Engineer: A phenylalanine in a loop of this target, a POTRA domain-containing protein from Bdellovibrionota, offers an aromatic ring to our 90-residue minibinder.

The target sequence is MKYLFIFISFAVSAQNTVKINSDDFSFDHPTCLLRFDEKQEFSTKLKENLIKKGFKLHGYIEEKKLNPEDLYMTLSISREGLFFKDCKLTIKINEATSSKILSTDKTLLQTVTTRAYPRVTFNGDERCTRGIDDLFVDLPSCKSGRSILK

The starting binder is MKILLDKRLRLADDPNTKVNVKLYEKGGEILLQIIFKARDDKDKDKDKDGKWYKKTEILWRISEKQAKKLLKAFKNNSDFNDALVEVLRQ

Co-folded model of the target and the binder:
Amino acid sequence: MKYLFIFISFAVSAQNTVKINSDDFSFDHPTCLLRFDEKQEFSTKLKENLIKKGFKLHGYIEEKKLNPEDLYMTLSISREGLFFKDCKLTIKINEATSSKILSTDKTLLQTVTTRAYPRVTFNGDERCTRGIDDLFVDLPSCKSGRSILK
Amino acid sequence: MKILLDKRLRLADDPNTKVNVKLYEKGGEILLQIIFKARDDKDKDKDKDGKWYKKTEILWRISEKQAKKLLKAFKNNSDFNDALVEVLRQ
């Protein structure tokens, strides 16, 4: 590779770059209480990751019975290809109402993973399971502004 | 919907990650949207260089004060990265 190509790549990066990572911000919420559906696919793995991110998990309640500040998560799964495609995963974490405005009608946070995994002996469910952890890598942690001791 | 800022950046420490920052008004609210797009390492598939996929999207309501700070930093070519990080840490 010519040195001119390397120089050009470096110059472009320096002009239009930003330094941010998941440690630079948090999702501030009064309680971090999330209404979690234990019956959903991958519930165990989702629960583990949500707890690691500071969410407090409560039992599922119908949407119309949610408190205004309750959080809920939507998981969308798309299995692509007949035998070799990735598991597309999307999570969105929203407040029950738009009064907190953490949702623009639907989404506080969204993570999508579409990669092919290099070890092809795994079945489709195993690929999706491994994708769950990737969803949460860059998700901001929830920081409670209120004690939940009561 | 009124777009107030739309900036396409690269992550300083990872050239394989793009960062799209958008600030807009919708329904009386000010929204900060940040989309991280990544690409696969070239050493695994040399025929697929530069395929970008959406890794993470953050959508955040912010105050008018925070939005003005971001817009001022952007338009004055002052510390946009510091202004962005400060808004994200609230």

How does the binder sit?

Analyst: Every structure and outcome here is computed, with no affinity measurements behind it. Binder Ile58, on strand 4, and Leu88, on helix 2, meet that ring, target Phe25. The binder's first strand pairs with target Asn16 and Val18. Each trial is compared with the baseline, the best design so far.

Engineer: The first trial is p.Trp60Tyr, on strand 4, where tryptophan lies against target Ser26, Phe27 and Leu109. What happens?

Analyst: Predicted binding is much stronger, and this becomes the baseline. The pose shifts: Tyr60 rests on target Lys106 and Leu108, and binder Leu59 gains backbone hydrogen bonding with target Leu109. The smaller ring probably lets the strands pair more closely.

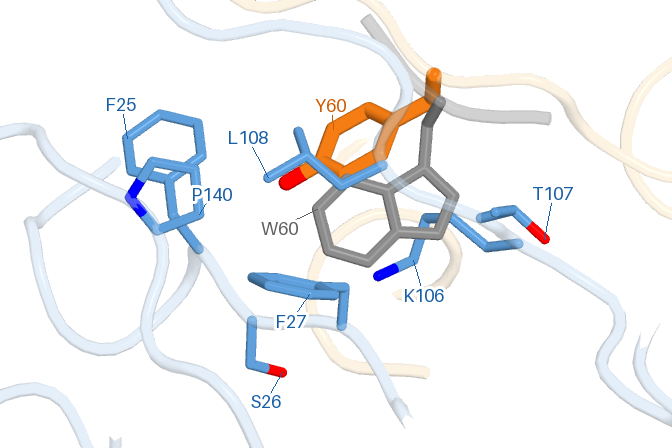
The p.Trp60Tyr site near target Phe25, Phe27, Lys106 and Leu108, with the old side chain gray, the new one orange and target residues blue. These views use one predicted model apiece and draw its polar contacts as dashes; the description keeps to bonds found in a majority of the models.

Engineer: What about p.Arg10Leu with p.Arg61Ile? Arg10, on strand 1, pairs with the backbone of target Asn16 and Val18. Arg61, on strand 4, pairs with target Thr107 and lies against it and Leu109.

Analyst: Together they are predicted to weaken binding severely. No reliable pose emerges. Both strand pairings may be disturbed, but neither mutation can be singled out.

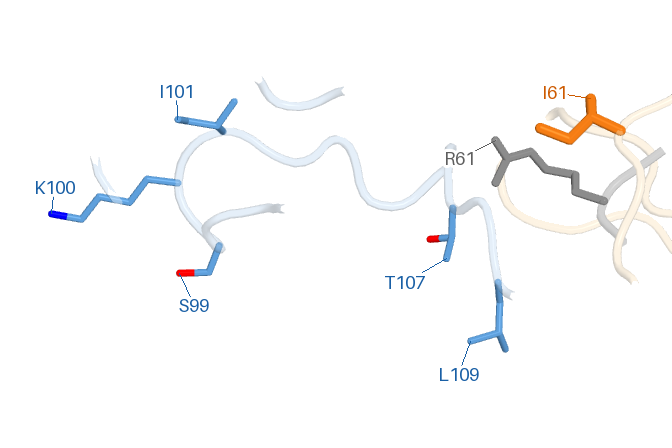
The p.Arg61Ile site with target Ile101, Thr107 and Leu109.

Engineer: In helix 1, Gln66 touches target Asp105. What does p.Gln66Asn do?

Analyst: Predicted binding is essentially unchanged, so Gln66 stays. The shorter amide only grazes Asp105, while binder Val87 gains a backbone hydrogen bond to target Lys106. The Asp105 contact seems to matter little here.

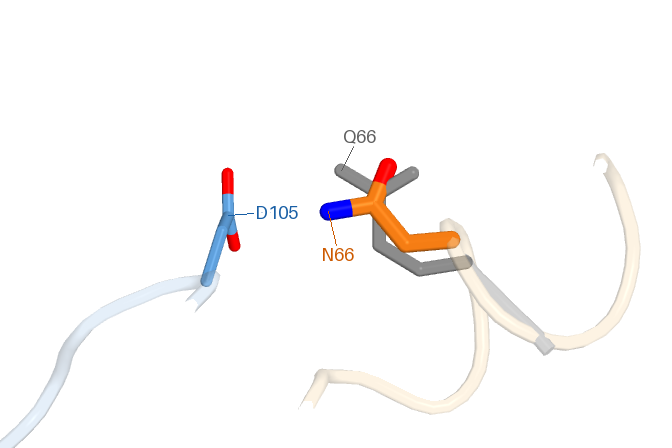
The p.Gln66Asn site with target Asp105.

Engineer: And p.Lys55Pro? This strand 4 lysine pairs with target Thr114, forms a salt bridge with Asp138, and touches and hydrogen-bonds to Arg115 despite their like charges.

Analyst: It is expected to reduce affinity sharply, and the binder has no dependable placement. Proline lacks a backbone amide hydrogen and fits strands poorly, so it probably breaks the pairing.

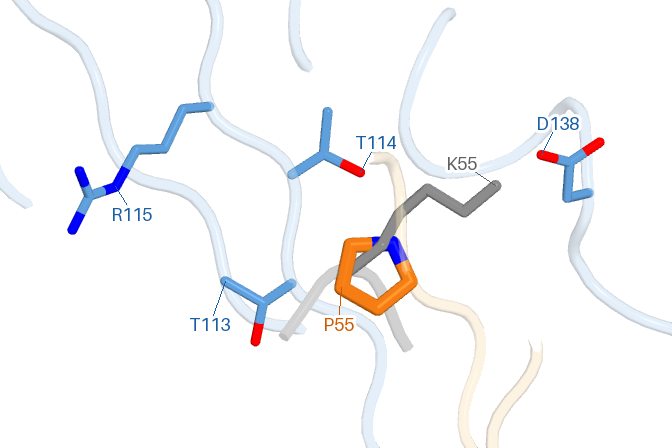
The p.Lys55Pro site with target Thr114, Arg115 and Asp138.

Engineer: Consider p.Leu59Ile with p.Arg61Lys. Leu59 pairs with target Leu109 and Gln110 and leans on Leu109, while Arg61 lies across Thr107 and Leu109.

Analyst: This is expected to be a weaker binder. The backbone bonds survive, but Ile59 leans on Gln110 instead, and Lys61 no longer packs against Thr107. Binder Ile62 and Ser63 also lose packing. Side-chain shape seems to matter even when charge and greasiness are conserved.

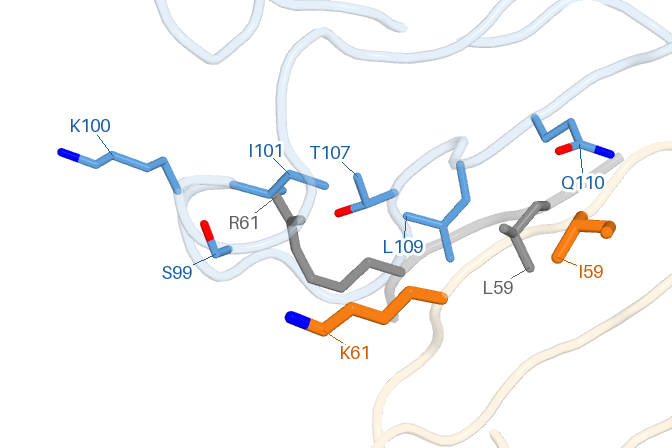
The p.Arg61Lys and p.Leu59Ile sites with target Thr107, Leu109 and Gln110.

Engineer: How about p.Arg61Pro with p.Ile62Tyr? Arg61 pairs with target Thr107, and its strand neighbor Ile62 contacts target Lys106.

Analyst: Predicted binding is far weaker, with no trustworthy pose. Proline plausibly interrupts the pairing, although the bulky tyrosine could also contribute.

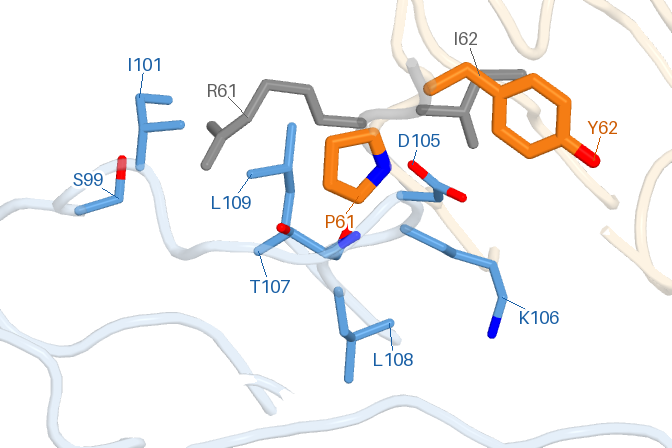
The p.Arg61Pro and p.Ile62Tyr sites, overlaid on the baseline pose, with target Lys106, Thr107 and Leu109.

Engineer: Take p.Leu31Phe with p.Trp52Ala. Leu31, on strand 3, just brushes target Leu109, and Trp52, on strand 4, has no consistent target contact.

Analyst: The pair is predicted to boost binding, and both join the baseline. Phe31 settles against Leu109, and Ala52 lightly touches target Ala116, Tyr117 and Pro118. Binder Tyr53 now pairs with target Ala116 and binder Phe36 meets target Ile20, though Lys55 loses its salt bridge and Arg115 packing. Better hydrophobic reach and longer strand pairing could each help, so the credit cannot be divided.

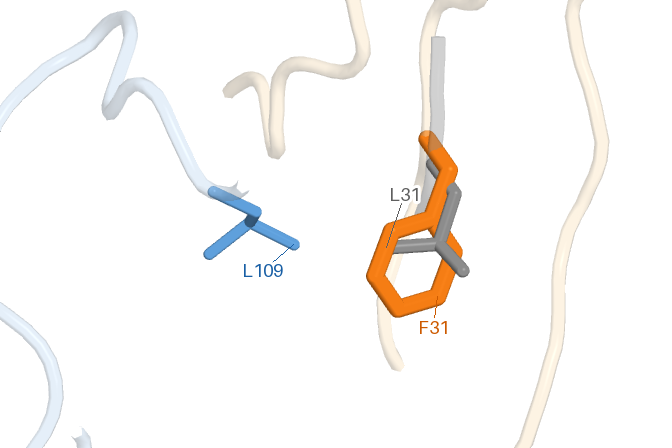
The p.Leu31Phe site with target Leu109.

Engineer: What of p.Glu57Arg with p.Leu88Tyr? Glu57, on strand 4, pairs with target Val112. Leu88 nestles against target Ile20 and Phe25, with backbone hydrogen bonds to Ser26 and Lys106.

Analyst: They are expected to reduce affinity greatly. Arg57 keeps its pairing and adds a hydrogen bond to target Gln110. Tyr88 touches Asp24 and Phe25 but loses Ile20 and those backbone bonds, and binder Thr56 leaves target Asp138. Tyrosine may be too large here, though the arginine could share responsibility.

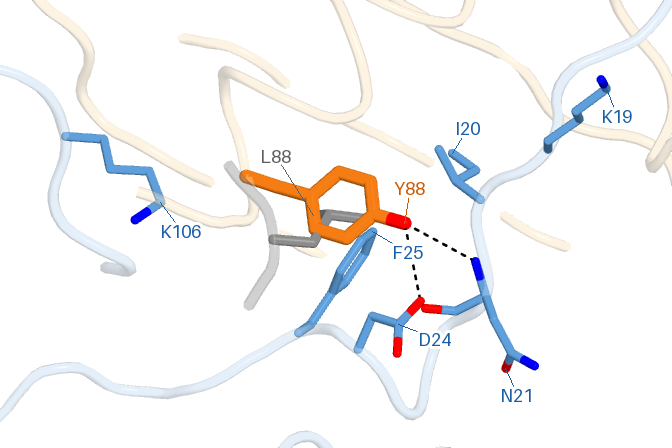
The p.Leu88Tyr site with target Ile20, Asp24, Phe25 and Lys106.

Engineer: In this baseline, Lys55 just pairs with the backbone of target Thr114. What does p.Lys55Glu do?

Analyst: Predicted binding is weaker, so lysine stays. Glutamate keeps the pairing, which may be why it costs less than proline. Its charge might be unwelcome near target Asp138, but the contacts don't establish that.

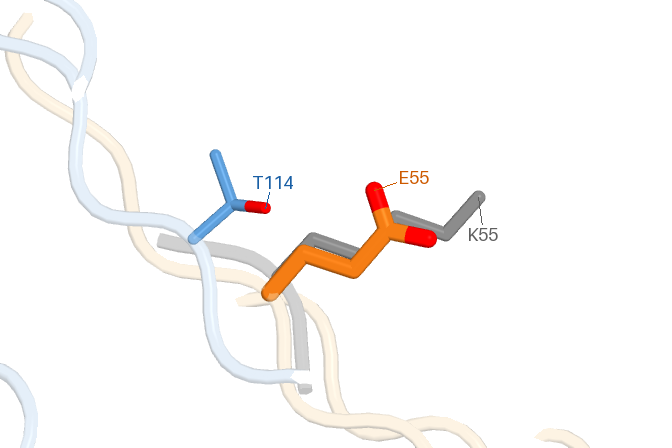
The p.Lys55Glu site with target Thr114.

Engineer: Glu29, on strand 3, makes no lasting target contact. How does p.Glu29Lys fare?

Analyst: It is predicted to diminish binding. Lys29 skims target Ile101, and binder Val87 loses its backbone bond to target Lys106. Added positive charge may suit this lysine-bearing region poorly, though that is conjecture.

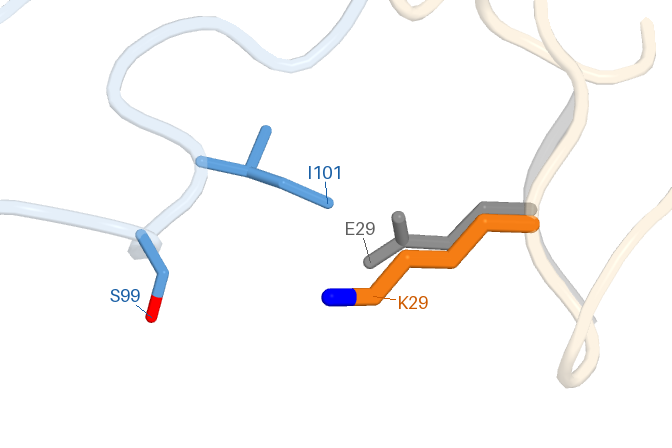
The p.Glu29Lys site with target Ser99 and Ile101.

Engineer: And p.Asp47Asn with p.Arg61Ser? Asp47 is in a loop without steady target contact. Arg61 now lies against target Ile101, Thr107 and Leu109.

Analyst: That variant is expected to be a weaker binder. Asn47 grazes target Pro118. Ser61 retains the pairing and the Leu109 contact but gives up packing on Ile101 and Thr107. A new salt bridge from binder Lys54 to target Asp134 apparently doesn't compensate. Arginine's reach may matter, but both mutations could contribute.

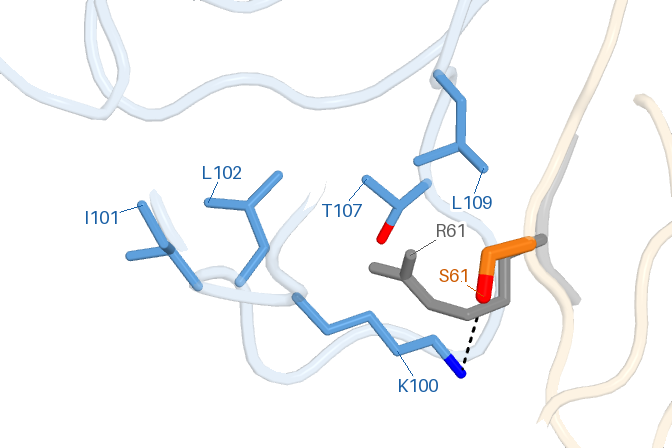
The p.Arg61Ser site with target Ile101, Thr107 and Leu109.

Engineer: What about p.Leu59Ile alone? Leu59 still pairs with target Leu109 and Gln110 and rests on Leu109.

Analyst: By itself it is predicted to weaken binding. Ile59 keeps those contacts, but hydrogen bonds from binder Ser63 to target Asp105 and from binder Val87 to target Lys106 disappear. Branching next to the backbone may subtly alter the fit, which could also apply to the earlier double mutation.

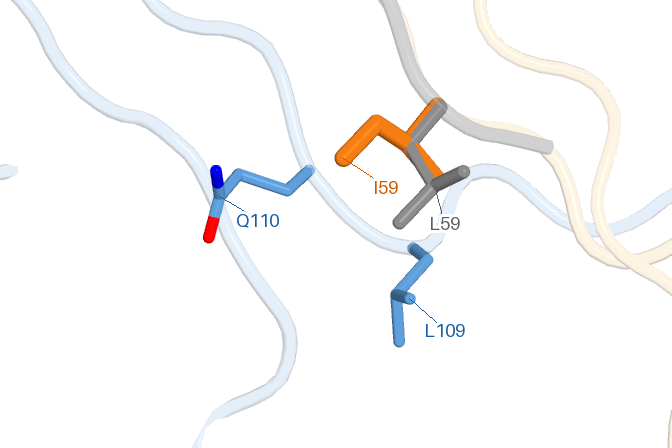
The p.Leu59Ile site with target Leu109 and Gln110.

Engineer: On strand 1, Arg8 only brushes target Asn16. What follows from p.Arg8Leu?

Analyst: It is expected to reduce affinity. Leu8 finds no steady partner, and the same Ser63 and Val87 bonds vanish, while binder Gln66 touches target Asp105. The local contacts don't explain this result.

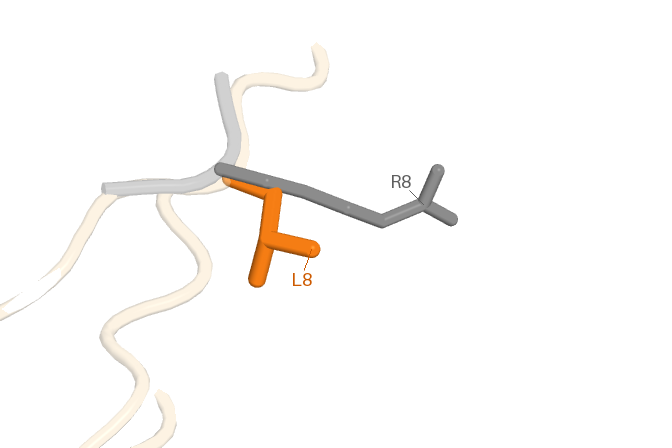
The p.Arg8Leu site, with no target residue close enough to draw.

Engineer: Consider p.Ala52Leu with p.Gln90Glu. Ala52 skims target Ala116, Tyr117 and Pro118, and the terminal Gln90 has a backbone hydrogen bond to target Lys106.

Analyst: Predicted binding is weaker with these. Leu52 grazes only Ala116, and Glu90 keeps the bond without adding a salt bridge. The Ser63 and Val87 bonds are again missing. Neither new side chain gains a partner, and which one hurts is unclear.

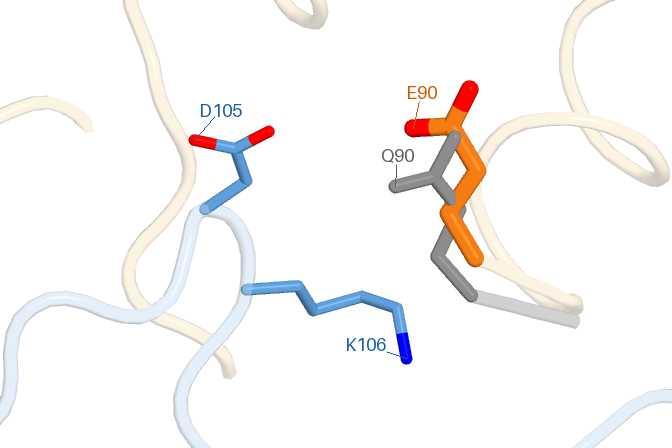
The p.Gln90Glu site with target Asp105 and Lys106.

Engineer: Ile58, midway along strand 4, currently touches target Pro140. What does p.Ile58His do?

Analyst: It is expected to enhance affinity and enters the baseline. His58 fits against target Phe25, Thr111 and Pro140 and hydrogen-bonds to Thr111. Binder Ile34 and Tyr60 also reach Phe25, although some contacts go, including Leu59's packing on target Leu109. A flat ring with polar nitrogens seems suited to a hydrophobic spot containing a hydroxyl.

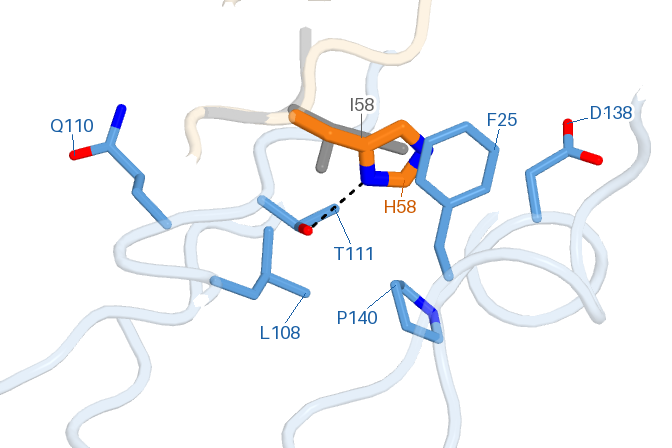
The p.Ile58His site with target Phe25, Thr111 and Pro140.

Engineer: In helix 2, Asp82 has no stable target contact and Val87 hardly meets target Lys106. What about p.Asp82Glu with p.Val87Ile?

Analyst: Predicted binding stays about level, and neither is kept. Glu82 remains unengaged and Ile87 only grazes Lys106, so these conservative changes probably have little to act on.

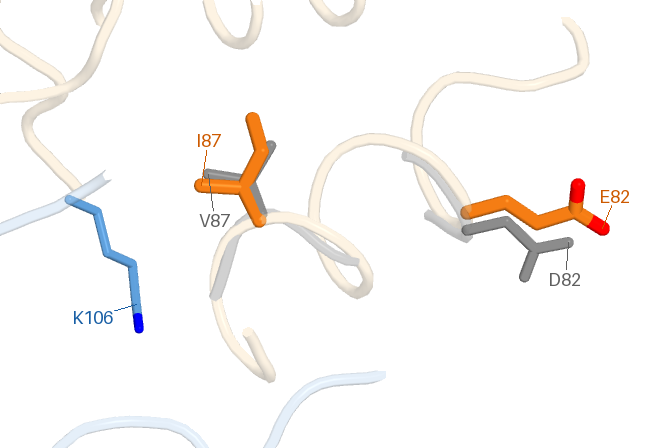
The p.Val87Ile and p.Asp82Glu sites with target Lys106.

Engineer: Which design is best overall?

Analyst: The one carrying p.Trp60Tyr, p.Leu31Phe, p.Trp52Ala and p.Ile58His. Its predicted binding is far stronger than the starting design's, and its interface is modelled with confidence.

Its sequence is MKILLDKRLRLADDPNTKVNVKLYEKGGEIFLQIIFKARDDKDKDKDKDGKAYKKTEHLYRISEKQAKKLLKAFKNNSDFNDALVEVLRQ

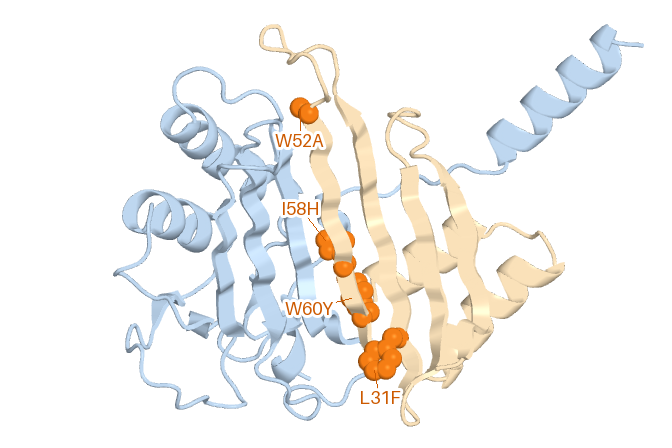
The final complex, with the target pale blue, the binder pale orange and side chains that differ from the start as orange spheres.

Engineer: So what does this target want from a binder?

Analyst: The predictions favor continuous backbone pairing between binder residues 53 to 63 and the target stretch from Asp105 to Ala116, with binder strand 1 holding target Asn16 and Val18. Target Phe25 gathers binder Ile34, Phe36, His58, Tyr60 and Leu88. Position 60 does better with tyrosine than tryptophan, 58 with a ring that can hydrogen-bond to target Thr111, and 59 with leucine than isoleucine. Phe31 and Ala52 are favored as a pair. Arg61 and Leu88 look worth keeping, though they were only replaced alongside other residues. At the rim, binder Asp43 and Asp45 form salt bridges with target Arg127, and binder Arg89 with target Asp24, all untested by mutation.

The predictions argue against proline in the pairing strand, reversing the charge at 29 or 55, and assuming that residues with little contact, such as Arg8, are free to change.